The starting design is a nanobody modelled against a DUF4982 domain-containing protein from Bacteroidaceae.

Target: MKGDTAFFYSVLYRMLTLNGKSLGRKETGKDTYYAEFEVSYKPGKLEAIGYRNGKKVGTCKLETTGSVSKIQANPVWKEMSRDGKDINIIEIRLTDDKGRTVPEAENEIIVSVTGGAKLIGIDSPNLYYTGNFKTDRRKAQNGTLLVTVQSNGKNEKTVINLSSKGIKDTTISF

Starting binder: EVQLVESGGGVVQPGGSLRLSCVASRIISSEDFRAWYRQTPGNQRDWLATISYGGRAGYADSVKGRFTVSRDNAKNTVYLQMNSLRPEDTALYYCRDFFYQYWGQGTLVTVSS

Structure prediction before any mutation:
């Protein structure tokens, strides 16, 4: 992806807004069956609005983000039994400073599990390339990963630390 | 080896419901963990829901309240009940067995008026 420029093409859509503010209206020319907008990339909701005979006939929406600045970690379950068998899954998102998942973010995340659980896998929404469950790190896919931990049978709190180059660590416990 | 077979996809109108099934070819251990994902053309697979062997379910925010995952361990089957379907739910739906890292072939759900 080169630069912060996006091109938006639509035969139907003639106005583009960012966060509700117009970035321009373009007429479709005789030789062009679409409207093309050149915009600088900025965080927010990009909306293309189509008009026919002066009437709004449709919209198309896209949300943009800022740069990756945070690791967000959300356990699927608030608790995990300490029975040596139970599992928890942690949804990991690479977000901007407003908590929006950054599209196509592929930052590598290093996972450390201590206390009452062991790491049993780091998974990506995409098919894995290596198939290795035993790794402690993996690149995110579309700004996301799933981390699976399993109770080790100890009656201790599980602590998970998530780190990535250039990003403040995130720690969760349960 | 374990094979996962999804079924129950089809064409449905907005606001409608479908129930998907995911059948495993072998008896799966008490540590079996299944998930549902979906994929639209040109996009990555999105996680939807996860269920433990004991029936403990978790959901992505995008489907919470509309989708319910359940299982019948006697049949080696996991279900995804999808209610209040929207056009943006149109996708190939995949079942995954996390411990074996297998995907099924997918079942197509089309939501259109």
């Amino acid at each position: 992806m080169k630069g912060d420029t996006a091109f938006f093409y639509s035969v139907l859509y003639r106005m583009l807004t960012l966060n509700g503010k117009s970035l321009g209206r373009k007429e479709t020319g005789k030789d062009t069956y679409y409207a093309e907008f050149e915009v600088s990339y900025k965080p927010g909701k990009l909306e293309a609005i189509g008009y026919r005979n002066g009437k709004k006939v449709g919209t198309c929406k896209l949300e943009t983000t800022g740069s990756v600045s945070k690791i967000q970690a959300n356990p699927v379950w608030k608790e995990m039994s300490r029975d040596g068998k139970d599992i928890n899954i942690i949804e990991i998102r690479l977000t901007d400073d407003k908590g929006r998942t950054v599209p196509e973010a592929e930052n590598e995340i290093i996972v450390s599990v201590t206390g009452g659980a062991k790491l049993i896998g780091i998974d990506s929404p995409n098919l894995y390339y290596t198939g290795n469950f035993k790794t402690d790190r993996r690149k995110a896919q579309n700004g996301t990963l799933l981390v699976t931990v399993q109770s080790n049978g100890k009656n201790e709190k599980t602590v998970i630390n998530l780190s990535s180059k250039g990003i403040k660590d995130t720690t969760i416990s349960f | 080896e374990v094979q996962l077979v999804e079924s129950g996809g089809g064409v449905v109108q907005p606001g409608g419901s479908l129930r998907l099934s995911c059948v495993a070819s072998r008896i799966i251990s008490s540590e079996d963990f299944r998930a549902w994902y979906r994929q639209t053309p040109g996009n990555q697979r999105d996680w939807l829901a996860t269920i433990s062997y004991g029936g403990r379910a978790g959901y992505a925010d995008s489907v919470k309240g509309r989708f319910t995952v359940s299982r019948d361990n006697a049949k080696n089957t996991v279900y995804l009940q999808m209610n209040s379907l929207r056009p943006e739910d149109t996708a190939l739906y995949y079942c995954r067995d996390f411990f074996y890292q297998y995907w099924g072939q997918g079942t197509l759900v089309t939501v259109s008026s």

Numbering is sequential along each chain, not an antibody scheme. The binder's framework Trp47 lies against target Val76, Glu91 and Leu146, while its Gln44 meets target Gln141 and Asn142. In CDR2, Arg56 forms a salt bridge with target Asp86. In CDR3, Arg96 pairs with target Asp123, beside two phenylalanines that rest on the target. All structures and binding changes here are computed, not observed in experiments.

## Step 1

Phe33Tyr changes a CDR1 residue with no steady contact, Ala57Thr a CDR2 residue whose backbone hydrogen-bonds to target Trp77, and Phe99Tyr a CDR3 ring resting on target Ile120. Does binding survive these changes intact?

Prediction: No, it weakens. No reliable pose emerges, so the cause is unclear, and the starting design remains the running best.

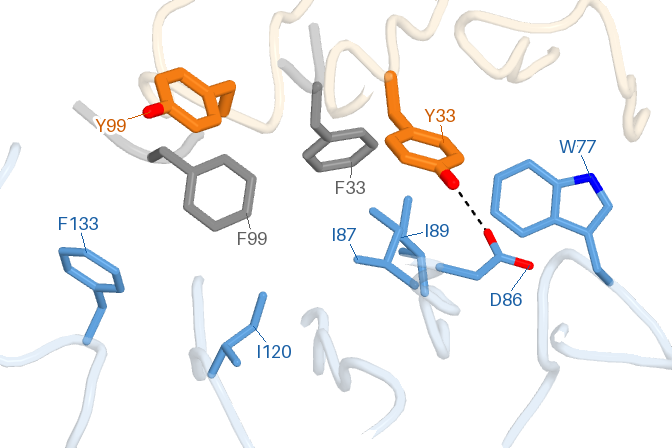
Phe33Tyr and Phe99Tyr near target Trp77, Ile87 and Ile120, with old side chains gray, new ones orange and target residues blue. Here and below, any dashes link polar atoms that lie close in one sampled model; the discussion ignores those that don't recur across predictions.

## Step 2

Phe33Trp enlarges the same unengaged ring, and Ala57Arg lengthens the residue bonded to target Trp77. True or false: this variant binds less tightly than the running best.

Prediction: False; it binds far more tightly and becomes the running best. Trp33 packs against target Trp77 and Ile87, and Arg57 keeps the backbone bond. The pose shifts, breaking Arg96's salt bridge but pairing binder Glu31 with target Lys85, Asn43 with target Asn142, and Trp47 with target Ile89. The broad indole plausibly covers hydrophobic surface better, though neither change is tested alone.

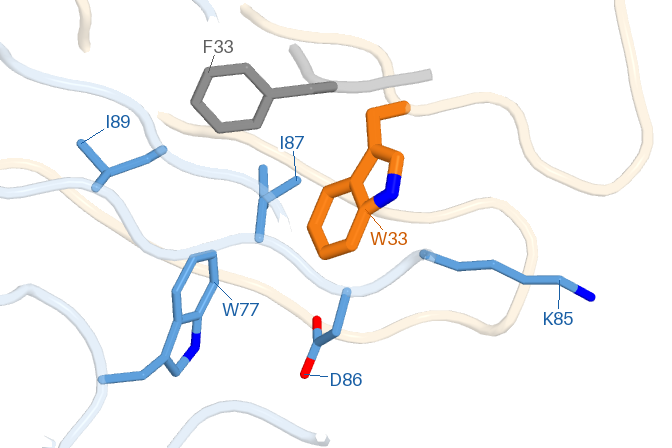
Phe33Trp beside target Trp77 and Ile87.

## Step 3

Glu31Gln neutralizes the CDR1 partner of target Lys85, and Gly58Thr adds a side chain where CDR2 grazes target Val76 and Trp77. With both, would the complex be more or less stable?

Prediction: Much less stable. The model cannot place the binder confidently. Lost charge pairing or crowding at position 58 could be responsible.

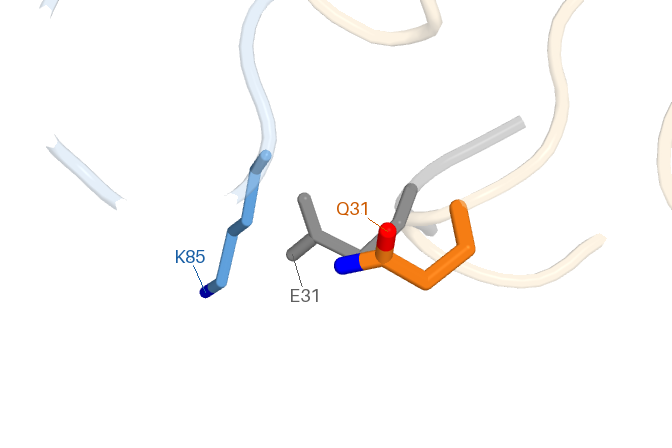
Glu31Gln near target Lys85, overlaid on the running best's pose.

## Step 4

Arg56Gly removes a side chain that lies on target Trp77, pairs with target Asp86 and hydrogen-bonds to target Glu79's backbone. Arg57Gln alters its backbone-bonded neighbor, and Phe98Leu replaces a CDR3 ring on target Ile87 and Pro125. Is this variant an improvement?

Prediction: No, it is a large setback, with no dependable pose. Glycine can supply neither arginine's charge nor its packing, a likely cost alongside the missing ring.

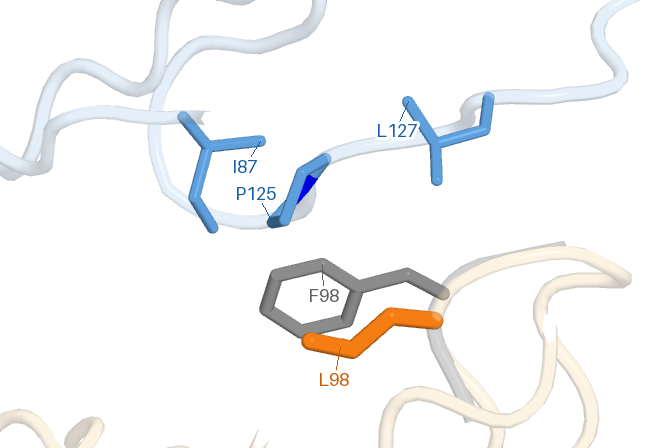
Phe98Leu near target Ile87 and Pro125, overlaid on the running best's pose.

## Step 5

Trp33Tyr shrinks the ring on target Trp77 and Ile87, while Phe98Leu removes the one on target Ile87 and Pro125. Is it true that binding would be unaffected?

Prediction: No, binding would drop sharply. The placement is uncertain, but both changes take bulk from around target Ile87, which may leave it poorly covered.

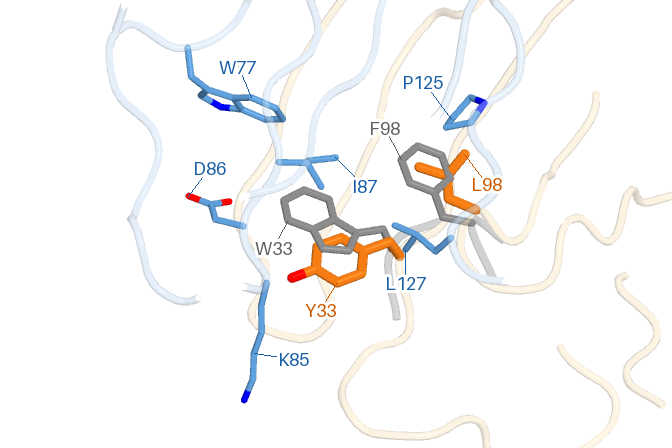
Trp33Tyr and Phe98Leu around target Ile87, overlaid on the running best's pose.

## Step 6

Glu31Arg reverses the charge facing target Lys85, and Trp33Tyr again replaces the indole on target Trp77 and Ile87. Rate the pair as positive, negative or null for affinity.

Prediction: Strongly negative, most likely. The binder shifts, and Arg31 only brushes target Gln150. Tyr33 stays on target Ile87 and hydrogen-bonds to its backbone and to target Asp86, but leaves target Trp77. The new polar bonds apparently cannot repay the lost packing and charge pairing.

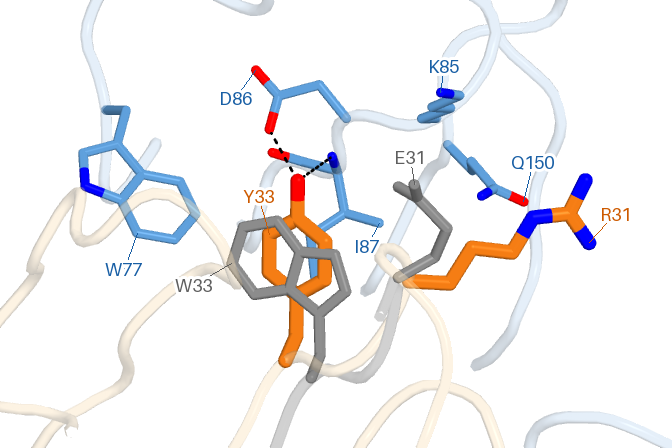
Trp33Tyr and Glu31Arg with target Trp77, Lys85, Asp86 and Ile87.

## Step 7

Glu31Asp shortens the acid paired with target Lys85. Tyr59Leu changes a CDR2 residue skimming target Val76 and Glu91, and Phe99Val trims a ring now on target Leu127. Does binding survive intact?

Prediction: No, it weakens greatly. Asp31 keeps the salt bridge, but Leu59 and Val99 make no steady contact. The pose moves, and binder Asp61 loses a backbone bond to target Glu91. The missing aromatics seem likelier causes than the shorter acid.

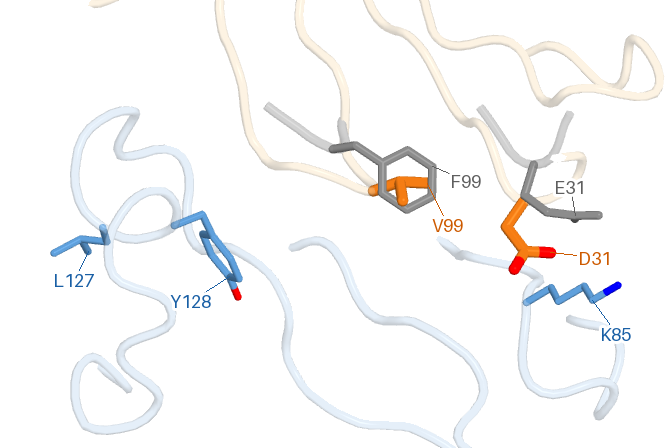
Phe99Val and Glu31Asp with target Leu127 and Lys85.

## Step 8

Gly58Met and Tyr59Trp enlarge residues lightly touching target Val76, and Phe99Trp enlarges the ring on target Leu127. True or false: this variant binds less tightly than the running best.

Prediction: True, far less tightly. No convincing pose is found. The added bulk may not fit, though where it would clash is unknown.

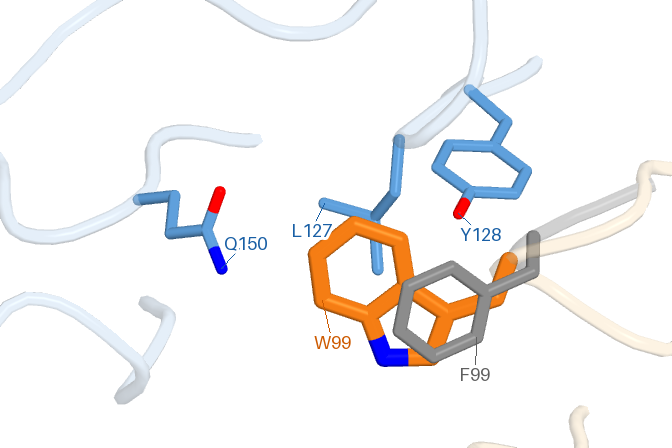
Phe99Trp near target Leu127, overlaid on the running best's pose.

## Step 9

Trp33Phe restores the original ring in place of the indole on target Trp77 and Ile87. Arg96Glu reverses a CDR3 charge hydrogen-bonded to target Pro125's backbone. Would the complex be more or less stable?

Prediction: Much less stable. Phe33 holds only target Ile87, Glu96 just grazes target Ser124 and Pro125, and Phe99 leaves target Leu127. Glutamate's side chain cannot donate a hydrogen bond as arginine's does, which may compound the reduced packing.

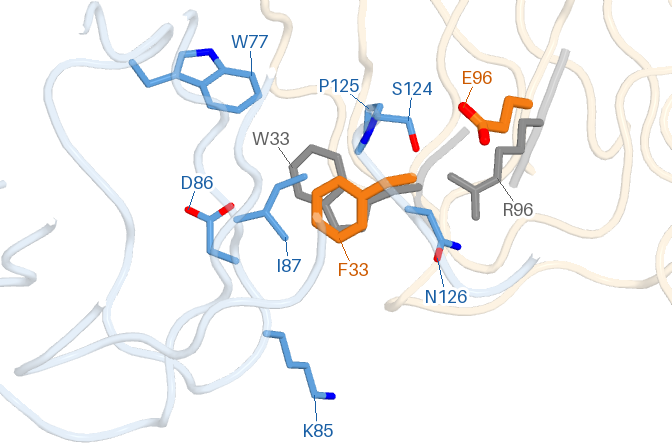
Trp33Phe and Arg96Glu with target Trp77, Ile87 and Pro125.

## Step 10

Arg57Thr shortens the residue backbone-bonded to target Trp77, and Phe98Leu takes the ring off target Ile87 and Pro125. Is this variant an improvement?

Prediction: No, it falls far behind. Thr57 keeps the bond, but Leu98 merely brushes target Ile89. The binder shifts, regaining Arg96's salt bridge to target Asp123 and losing Glu31's to target Lys85. The lost ring is the likelier cause.

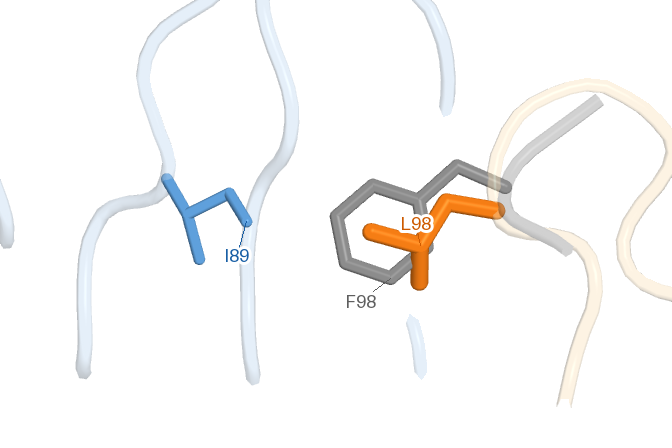
Phe98Leu near target Ile89, with the earlier binder overlaid on the variant's pose.

## Step 11

Arg56His replaces the partner of target Trp77, Glu79 and Asp86. It comes with Phe98Leu, at target Ile87 and Pro125, and Tyr100Arg, at a CDR3 position without steady contact. Is it true that binding would be unaffected?

Prediction: No, binding would fall steeply, with no trustworthy pose. Histidine is shorter and mostly neutral, so it probably substitutes poorly for arginine, but the other changes cloud the blame.

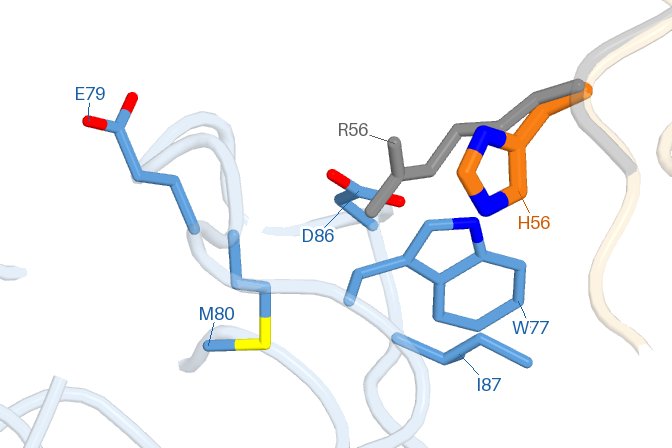
Arg56His near target Trp77, Glu79 and Asp86, overlaid on the running best's pose.

## Step 12

Glu31Arg flips the charge at target Lys85, while Trp33Phe and Phe98Leu shrink both rings on target Ile87. Rate the set as positive, negative or null for affinity.

Prediction: Very negative, most likely. In a shifted pose, Arg31 barely reaches target Gln150 and Leu98 settles on target Ile89. Phe33 packs on target Trp77, Asp86 and Ile87, so reaching Trp77 does not appear to be enough.

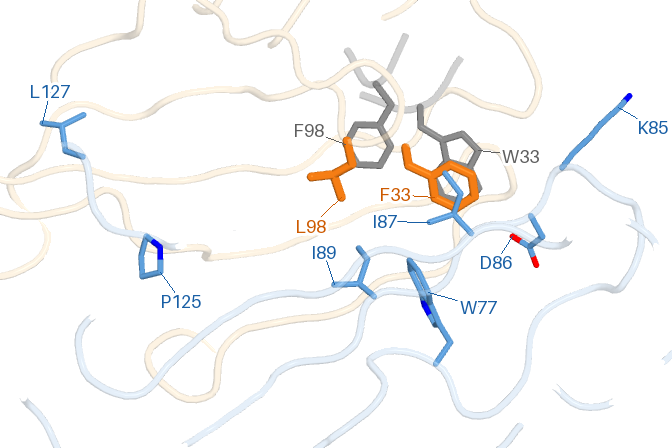
Trp33Phe and Phe98Leu with target Trp77, Ile87 and Ile89.

## Step 13

Gly58Ser adds a side chain beside target Val76 and Trp77, Phe98Val removes the ring on target Ile87 and Pro125, and Tyr100Ser shrinks an unengaged residue. Does binding survive intact?

Prediction: No, it weakens markedly. Ser58 packs on target Val76 and Trp77, Val98 moves to target Thr148, and Ser100 skims target Phe133. The shift also costs Trp47 its contact with target Ile89. Valine is probably too short to stand in for the ring.

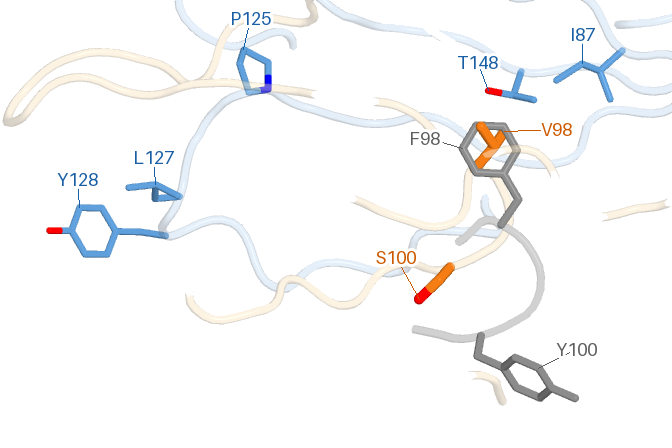
Phe98Val and Tyr100Ser with target Ile87, Pro125 and Thr148.

## Step 14

Arg57Thr returns at the backbone bond to target Trp77, now with Tyr100Gly, which removes a side chain lacking steady contact. True or false: this variant binds less tightly than the running best.

Prediction: False; it binds more tightly, and both changes carry forward. Thr57 keeps the bond, Gly100 grazes target Pro125, and Phe99 gains target Ile87. Glycine may let CDR3 settle closer. Threonine's acceptability here also points to Phe98Leu as the trouble in step 10.

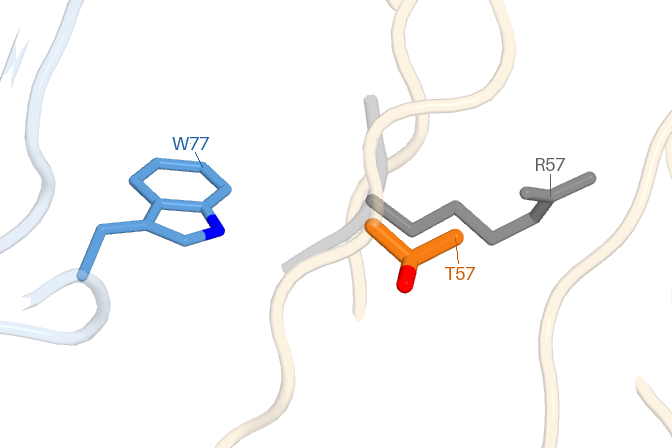
Arg57Thr beside target Trp77.

## Step 15

Arg34Met changes a CDR1 residue without steady contact, and Thr57Arg restores arginine at the bond to target Trp77. Phe98Tyr adds a hydroxyl to a ring now touching target Ile87, Ile89, Pro125 and Thr148. Would the complex be more or less stable?

Prediction: More stable, making this the running best. Tyr98 keeps that packing and hydrogen-bonds to target Thr148, while Arg56 gains a bond to target Ile87's backbone. Arg57 retains its bond, and Met34 stays unengaged. The hydroxyl is a plausible contributor, though its effect is not isolated.

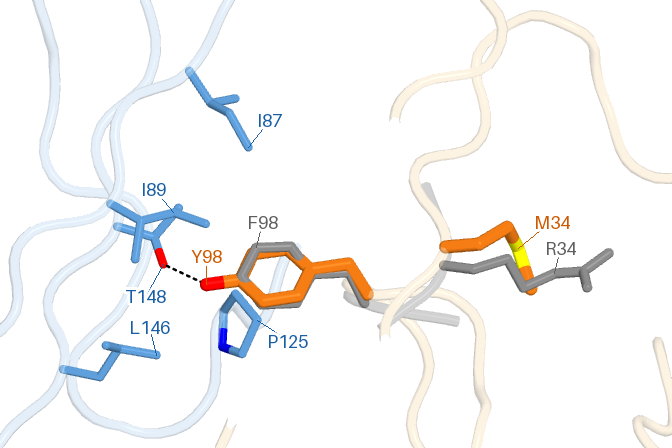
Phe98Tyr and Arg34Met with target Ile87, Ile89, Pro125 and Thr148.

## Step 16

In CDR2, Thr50Ser trims a residue grazing target Ile89, and Tyr59Ala one grazing target Val76 and Glu91. Phe99Met replaces a ring now spanning target Ile87, Ile120, Pro125 and Leu127. Is this variant an improvement?

Prediction: No, it is much worse. Ser50 still grazes target Ile89, Ala59 loses touch, and Met99 keeps only target Ile120. The pose shifts, pulling Tyr98 off target Pro125. A flexible chain probably covers this patch less well than a flat ring.

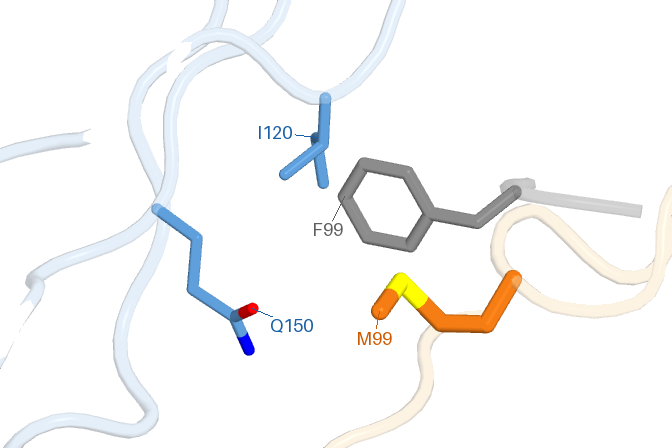
Phe99Met near target Ile120, with the earlier binder overlaid on the variant's pose.

## What this target wants

The best design is that of step 15, carrying Phe33Trp, Arg34Met, Ala57Arg, Phe98Tyr and Tyr100Gly. Its modelled interface is confident, and its predicted binding is far better than the start's.

Final binder: EVQLVESGGGVVQPGGSLRLSCVASRIISSEDWMAWYRQTPGNQRDWLATISYGGRRGYADSVKGRFTVSRDNAKNTVYLQMNSLRPEDTALYYCRDYFGQYWGQGTLVTVSS

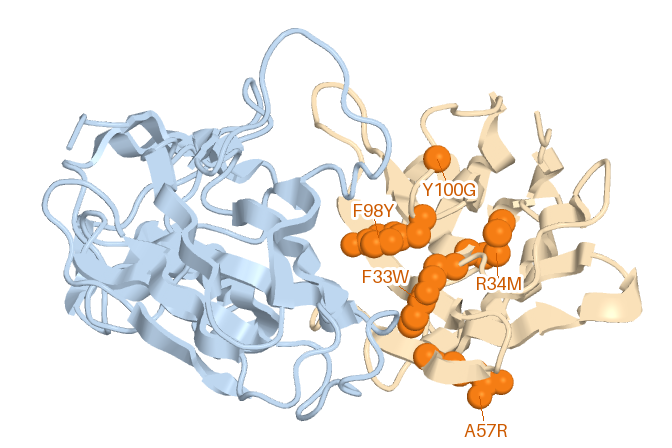
The final complex, target pale blue and binder pale orange, with side chains that differ from the start as orange spheres.

The predictions favor aromatic rings around target Ile87: binder Trp33 extending to target Trp77, Tyr98 reaching target Thr148, and Phe99 covering target Ile120, Pro125 and Leu127. Framework Trp47 covers the neighboring strand surface, including target Ile89 and Leu146. Position 56 appears to need arginine's length and charge for target Asp86 and nearby backbone. Position 57 binds through its own backbone and accepts arginine or threonine, while position 100 accepts glycine.

The predictions discourage smaller rings at binder position 33, aliphatic residues at 98 or 99, and added bulk at 58. They also favor keeping Glu31, Tyr59 and Arg96, although every replacement came with other changes. Restoring the salt bridge to target Asp123 looks unrewarding, since it returns only in shifted poses predicted to bind worse.